# Minibinder design against a Nocardiopsis Htaa domain-containing protein

Target sequence: MAIATTPSHPTHGRARGALRALTATASAAAVGAVLVLAPSPALADTALSGGSADWGVKESFRNYVSGFIANGDYEATGGASLNNDGTVSFPGDGGVLADDGSVDAAFSGGVVFTGHDYGNGPVLEIQVHNPRVEFDGTEAVIHAEVVSRPFDGVFQTTPNPLVDYGEIPVTELTGESLTVDGGEASFTSTGGVLHEDAVEAFAGFYSAGTAMDPIDFTVSAN

Starting binder: MDILDELQEAAGRPLPPELEKRVRKFLKDNGLTEVLKEIEKADDDNEPVKEMKQFIKLMRKSK

Folding the sequences together gives this model.
């Protein structure tokens, strides 16, 4: 009986390489070729379901868009909702907890930032949809689908067309912690930085490495 | 020369008309001191805020 897994694998695990042959000490009544096919236990990934994430994208940007310079606002869309502290709650949308402890958790809904509207619609518009947290056990990244308008500076009065960037990495998280207990996966983080691939999608407002909000989530892992 | 004329001179171009109208209304409602406080207090250091702070710095230096 073969397996390995590998091993590539894994280290954590469950019973490894524990294949046991039948001893021939049984009387040879031969159960003749009783083939005890005992494959190594294969650990299966666990599907995620339900739950929610709390994420604010970037607190100072939330303050900026509603301040007097941008004179705008932000709002939760697509089933997401505003929390009392101004962050956004995103419903869980599935994912995987792998047997090696990595997680890929998807969420639905969005948050839309608008501002700099001088009578022709918002010159600033950044839409962030369907965040997804990928955590490999040591490093975590928030991916999101981003749609936004290029921003040509404070003198611009006519909005540029929206650009759909698709799903991109937005935030490299810091202070990550994942706890799996009782069929529930809970993830927390303490901060993060803007991924270089999201600089253009955030209209060049911030450089790579700029501080970004953490994300926390709880999902069912049954 | 009012603060908007100085800002436009420092930027080398006129403000867009709707932005100018908004700034003049904010000045009328709140006064110059409050406008400068809000810009210098801006909680975020994004590119628009950096640009506005830079213009304020240039205006103060020339005075």

All structures and mutation effects described here were computed, not measured.

## 1. N46L

Binder loop residue N46 had no assignable contacts, because the starting design could not be placed reliably on the target. In a word, the predicted effect of N46L was neutral. The leucine lay against target F61, Y64, F205 and Y206. Aromatic rings suit a nonpolar side chain, so these contacts did not explain the lack of gain. The starting design remained the current lead.

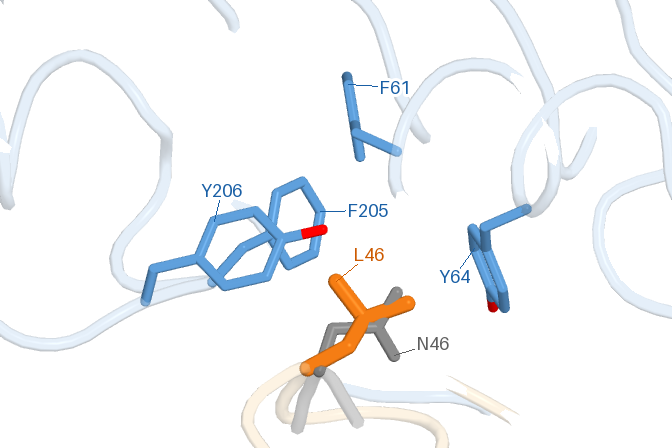
N46L with target F61, Y64, F205 and Y206, showing the old side chain in gray, the new one in orange and target residues in blue. Only one of the repeated predictions is pictured each time, with dashes for its possible hydrogen bonds; the text goes by what most predictions agree on, which may be fewer bonds.

## 2. E18D/E38V/D44V/E47M

This mutant shortened E18 in helix 2 and made E38 (helix 3), D44 (loop) and E47 (helix 4) nonpolar. None had known partners. The mutations left a weaker predicted binder and were dropped. No dependable binding mode emerged, suggesting that extra hydrophobic surface was not enough.

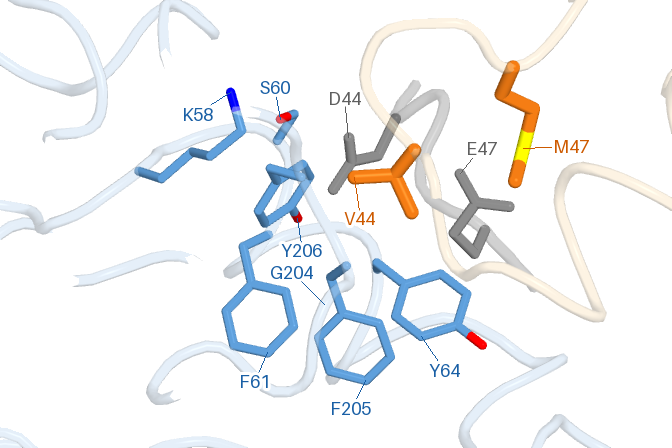
D44V and E47M with target K58, S60, Y64, F205 and Y206.

## 3. E18N/E51Q

Neutral amides replaced glutamates in helices 2 and 4, neither with defined contacts. The complex was predicted to form about as readily as with the current lead, which was kept. Placement stayed uncertain, and removing the two charges together brought no evident benefit.

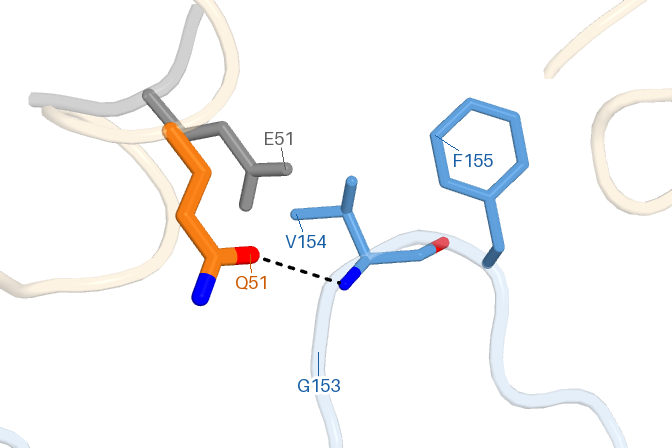
E51Q with target G153, V154 and F155.

## 4. L19T/R22Y

In helix 2, whose contacts were unresolved, L19 became a small polar threonine and R22 an aromatic tyrosine. The computed verdict was neutral, and neither mutation was retained. The mutant also lacked a settled position, so the tie said little about what these sites needed.

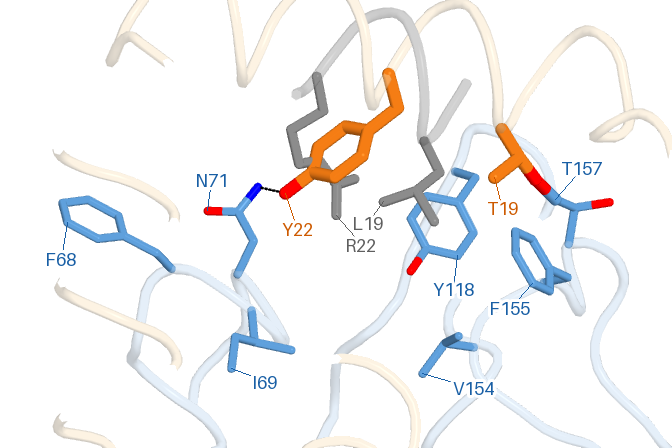
R22Y and L19T with target F68, I69, N71 and Y118.

## 5. P16L/L19E/N46S/E47L

Leucines replaced loop P16 and helix 4 E47, while L19 became acidic and N46 shrank to serine. None had established partners. The set left the binder weaker in prediction and was discarded. There was no trustworthy interface to inspect, though losing a rigid proline or charging a nonpolar site could have contributed.

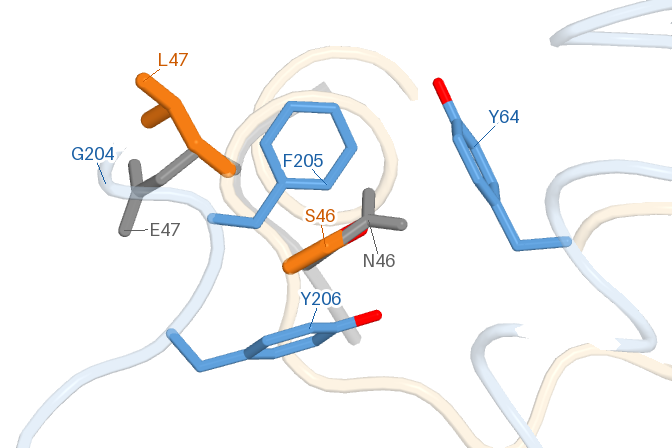
N46S and E47L with target Y64, G204, F205 and Y206.

## 6. N46G/E51D

This pair removed the side chain of loop N46 and shortened E51 in helix 4, both without assigned contacts. The complex was expected to form less readily, so the current lead stood. No reliable contacts explained this, but glycine loosens loops and aspartate supports helices less well than glutamate.

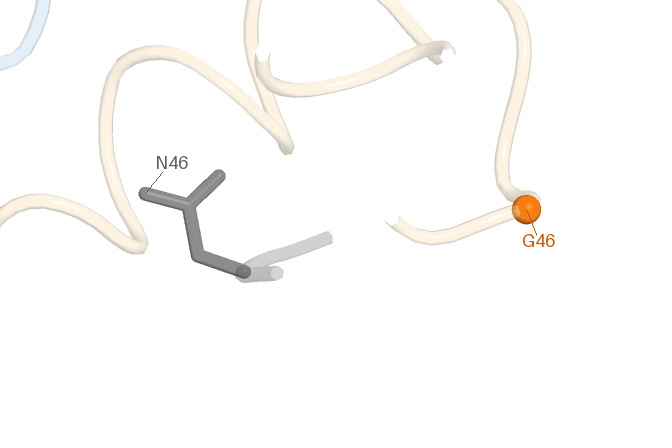
N46G, with the earlier binder overlaid on the mutant's pose and no target residue near enough to draw.

## 7. A11Y/E18R/R22Y/E47D

Tyrosines replaced A11 in helix 1 and R22 in helix 2, alongside a charge reversal at E18 and a shorter acid at E47. What the old residues touched was unknown. Summed up in a word, the prediction was worse, and the set was rejected. The binder's position remained doubtful, leaving the cause open.

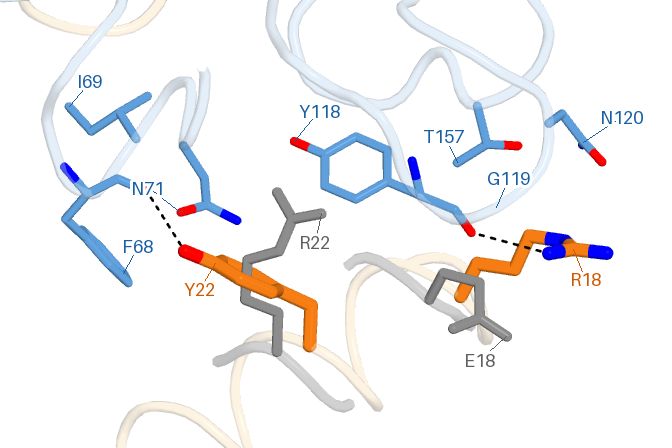
R22Y and E18R with target F68, I69, N71 and Y118.

## 8. P14V/P16Y/R22L/N46Y

Loop prolines P14 and P16, helix 2 R22 and loop N46, all without defined partners, became aliphatic or aromatic. This left a weaker modelled binder, and the starting design stayed the current lead. The new side chains found no convincing site, and removing both prolines may have made their loop too flexible.

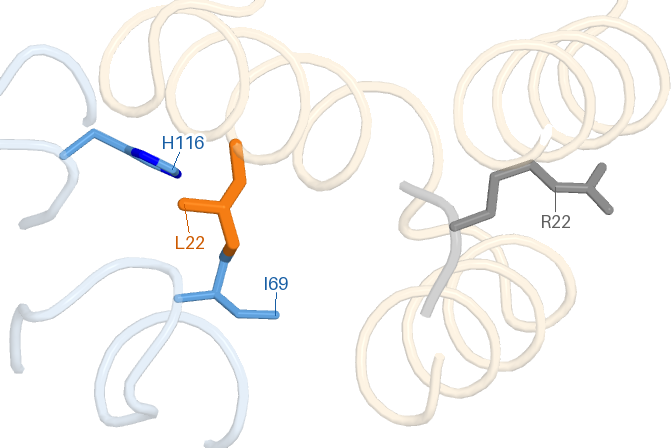
R22L with target I69 and H116, the earlier binder overlaid on the mutant's pose.

## 9. A11N/D44K

A11 in helix 1 became asparagine and loop D44 became lysine; neither had known contacts. The complex was predicted to form more readily, and this mutant became the current lead.

The binder now had a defined placement, yet its N11 only grazed target F155 and its K44 held no lasting contact. Direct interactions therefore did not explain the gain. Reversing a charge in the acid-rich binder loop may have altered its shape or reduced repulsion from the acidic target, but neither mutation was tested alone.

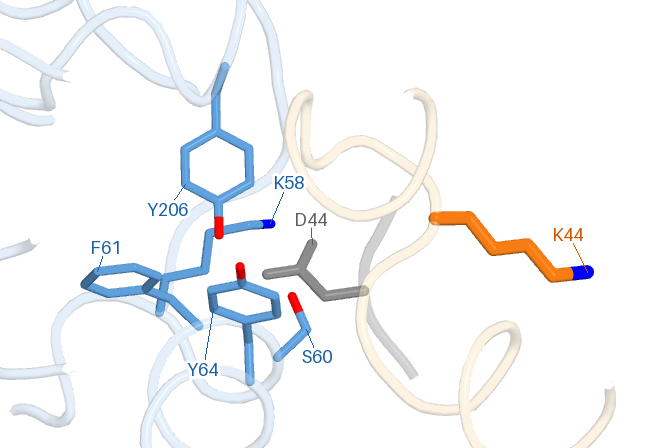
D44K with target K58, S60, F61, Y64 and Y206.

## 10. E18W/V49A

In the current lead, binder E18 (helix 2) rested on target Y118, and binder V49 (helix 4) on target Y64. The short verdict on E18W/V49A was far worse predicted binding, and the pair was dropped. The defined placement disappeared. Alanine may have been too small to cover target Y64, or tryptophan too bulky beside target Y118.

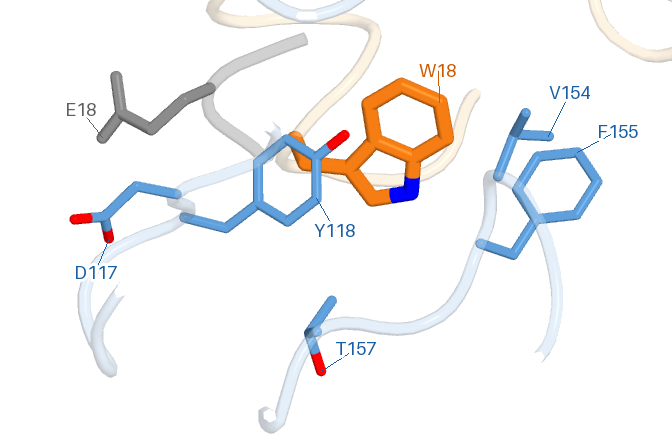
E18W with target D117, Y118, V154, F155 and T157.

## 11. L15H

Histidine replaced binder loop residue L15, which lay against target F155. This single mutation left a far weaker predicted binder and was not kept. With no reliable complex remaining, the likely reading was that the phenylalanine ring needed leucine's nonpolar surface, which a flat, polar imidazole could not supply.

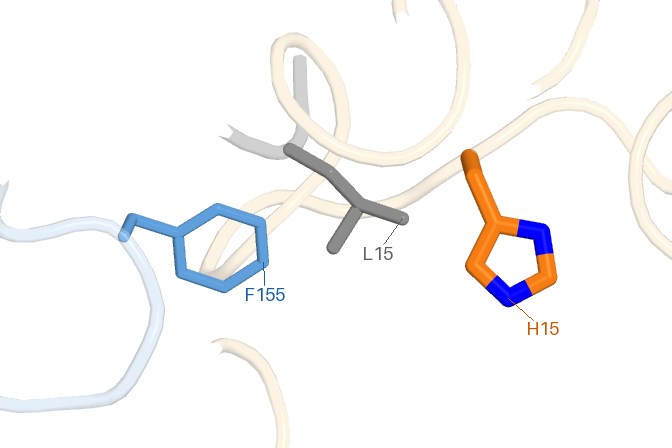
L15H with target F155, the mutant overlaid on the earlier design's pose.

## 12. L15F/P16Y/P17T/E47S

Binder loop residues L15 and P16 both touched target F155, with the proline also reaching target Y118, V154 and T157. Binder P17 in helix 2 had no steady partner, while binder E47 leaned on target F205 and shared a backbone hydrogen bond with it.

With L15F/P16Y/P17T/E47S, the complex was expected to form far less readily, and the current lead stood. The mutant had no clear binding mode. Larger rings and lost prolines may have distorted the loop, although serine could also have reduced packing on target F205.

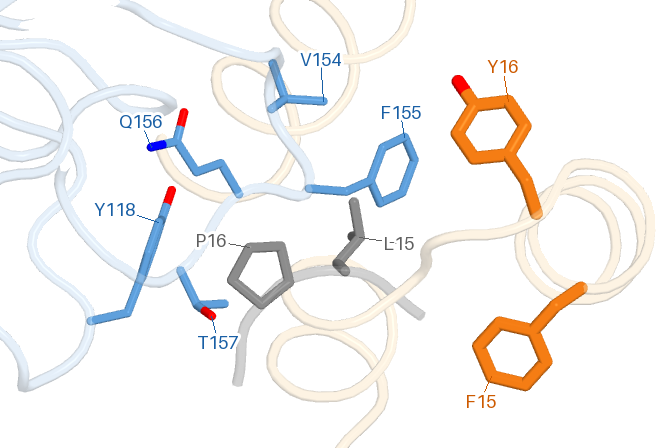
P16Y and L15F with target Y118, V154, F155 and T157, the mutant overlaid on the earlier design's pose.

## 13. R13N/E18T/V23I/M52Q

Binder loop R13 touched target F155, and helix 2 residues E18 and V23 met target Y118 and F68, respectively. Binder M52 in helix 4 contacted target I69 and V154. In two words, the prediction for R13N/E18T/V23I/M52Q was much worse, and the set was discarded. The binder could no longer be placed with confidence. A polar glutamine facing two aliphatic residues was a plausible cause, though the other mutations could have contributed.

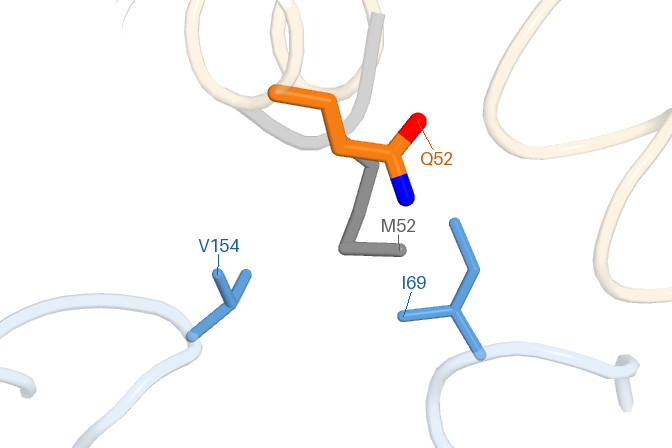
M52Q with target I69 and V154, the mutant overlaid on the earlier design's pose.

## 14. P14K

Lysine replaced binder loop residue P14, which only brushed target F155. P14K left a stronger predicted binder and joined A11N/D44K in the current lead.

The lysine made equally marginal contact. Elsewhere, binder D43 settled against target Y64, and binder N46 lost its hydrogen bond to target Y206. The benefit was probably indirect, perhaps from a freer backbone or the added positive charge.

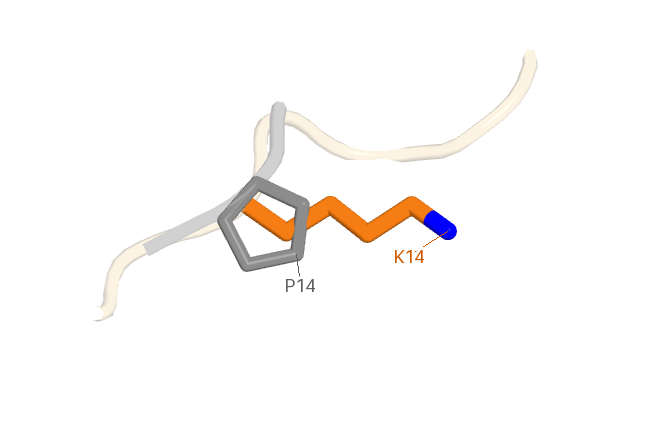
P14K, with no target residue near enough to draw.

## 15. Q8E/E18K/A42M/P48A

Binder Q8 in helix 1 had no persistent contact, and binder E18 now only skimmed target Y118. Binder loop A42 touched target N63 and Y64, while binder P48 in helix 4 sat against target Y64, F151 and F205. With Q8E/E18K/A42M/P48A, the complex was predicted to form more readily, and all four entered the current lead.

Binder E8 remained unengaged, but K18 lay against target Y118 and binder M42 reached target F68 and I69. Binder A48 kept the proline's aromatic partners. Long lysine and methionine side chains can mould themselves to rings, which may have helped, although no mutation was isolated.

Neighbouring contacts also shifted. Binder D45 met target T210, and binder N46 regained its hydrogen bond to target Y206. Binder E38, I39 and D43 released target F68, I69 and Y64, respectively.

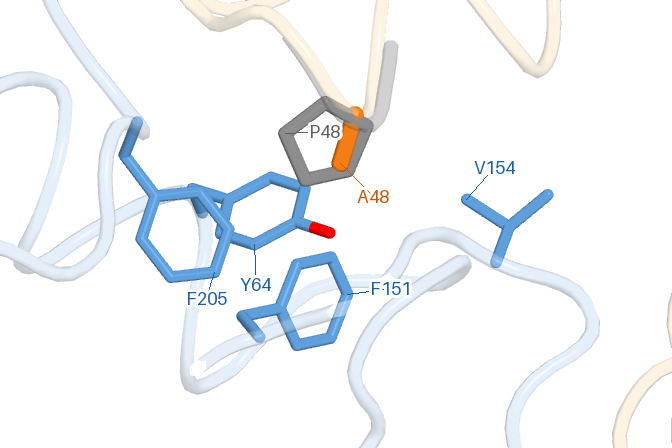
P48A with target Y64, F151, V154 and F205.

## 16. K18V/R22D/D45I/E51L

In helix 2, binder K18 contacted target Y118, while binder R22 touched target F68 and N71 and hydrogen-bonded to the backbone of target F68 and I69. Binder loop D45 met target Y206 and T210. Binder E51 in helix 4 lay along target G153, V154 and F155, hydrogen-bonding to that valine's backbone.

K18V/R22D/D45I/E51L left a far weaker modelled binder and was rejected. No dependable placement survived. Aspartate lacks arginine's reach and donor groups, and leucine's side chain cannot accept a hydrogen bond, so lost bonds to the target backbone were a likely but unisolated cause.

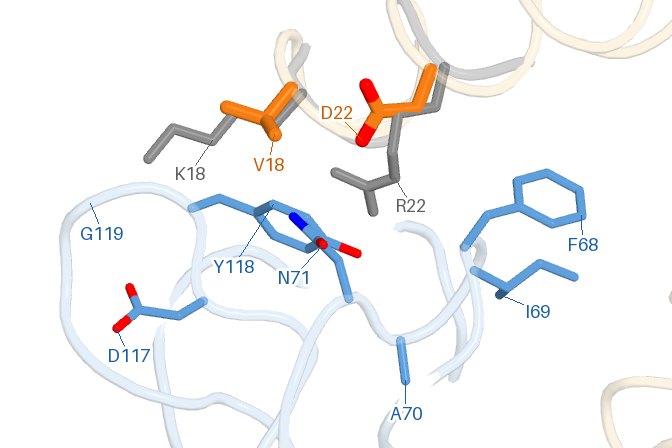
R22D and K18V with target F68, I69, N71 and Y118.

## Final design and target preferences

Mutant 15 was the best overall, carrying Q8E/A11N/P14K/E18K/A42M/D44K/P48A. Its predicted binding was far better than the starting design's, with a confidently modelled interface.

Final binder: MDILDELEEANGRKLPPKLEKRVRKFLKDNGLTEVLKEIEKMDKDNEAVKEMKQFIKLMRKSK

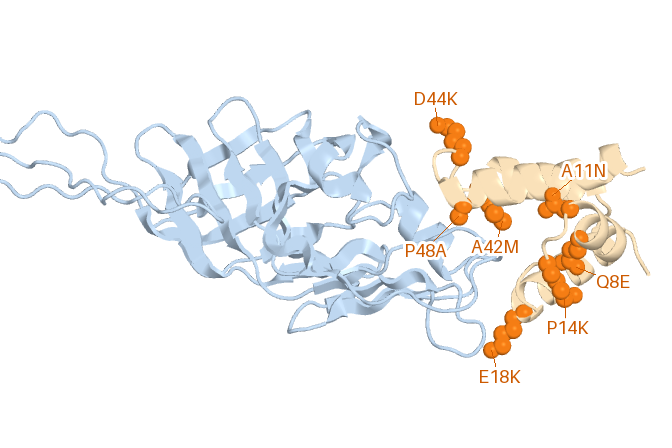
The final complex, with the target in pale blue, the binder in pale orange and side chains that differ from the start as orange spheres.

The predictions favored nonpolar cover for the target's aromatic surface. Binder R13, L15, P16 and F55 gathered around target F155, and binder P16, K18 and L19 met target Y118. Binder L19, V23, F26, M42 and M52 covered the target's F68 and I69 patch. Small binder A48 fitted against target Y64, F151 and F205, with binder V49 sharing the tyrosine.

The favored design also had polar anchors: a long donor at binder R22 and an acceptor at binder E51, both bonded to target backbone. Binder D43 hydrogen-bonded to target S60 and Y206, binder N46 to target Y206, and the binder's E47 backbone to that of target F205.

The clearest thing to avoid was polar histidine at binder L15. Combined mutations also argued, less directly, against crowding binder positions 15 and 16 with rings, shrinking V49, making M52 polar or stripping the hydrogen-bonding groups from R22 and E51. Every predicted gain included a new lysine, though only P14K was tested alone, whereas scattering hydrophobic residues over an unplaced binder did not help.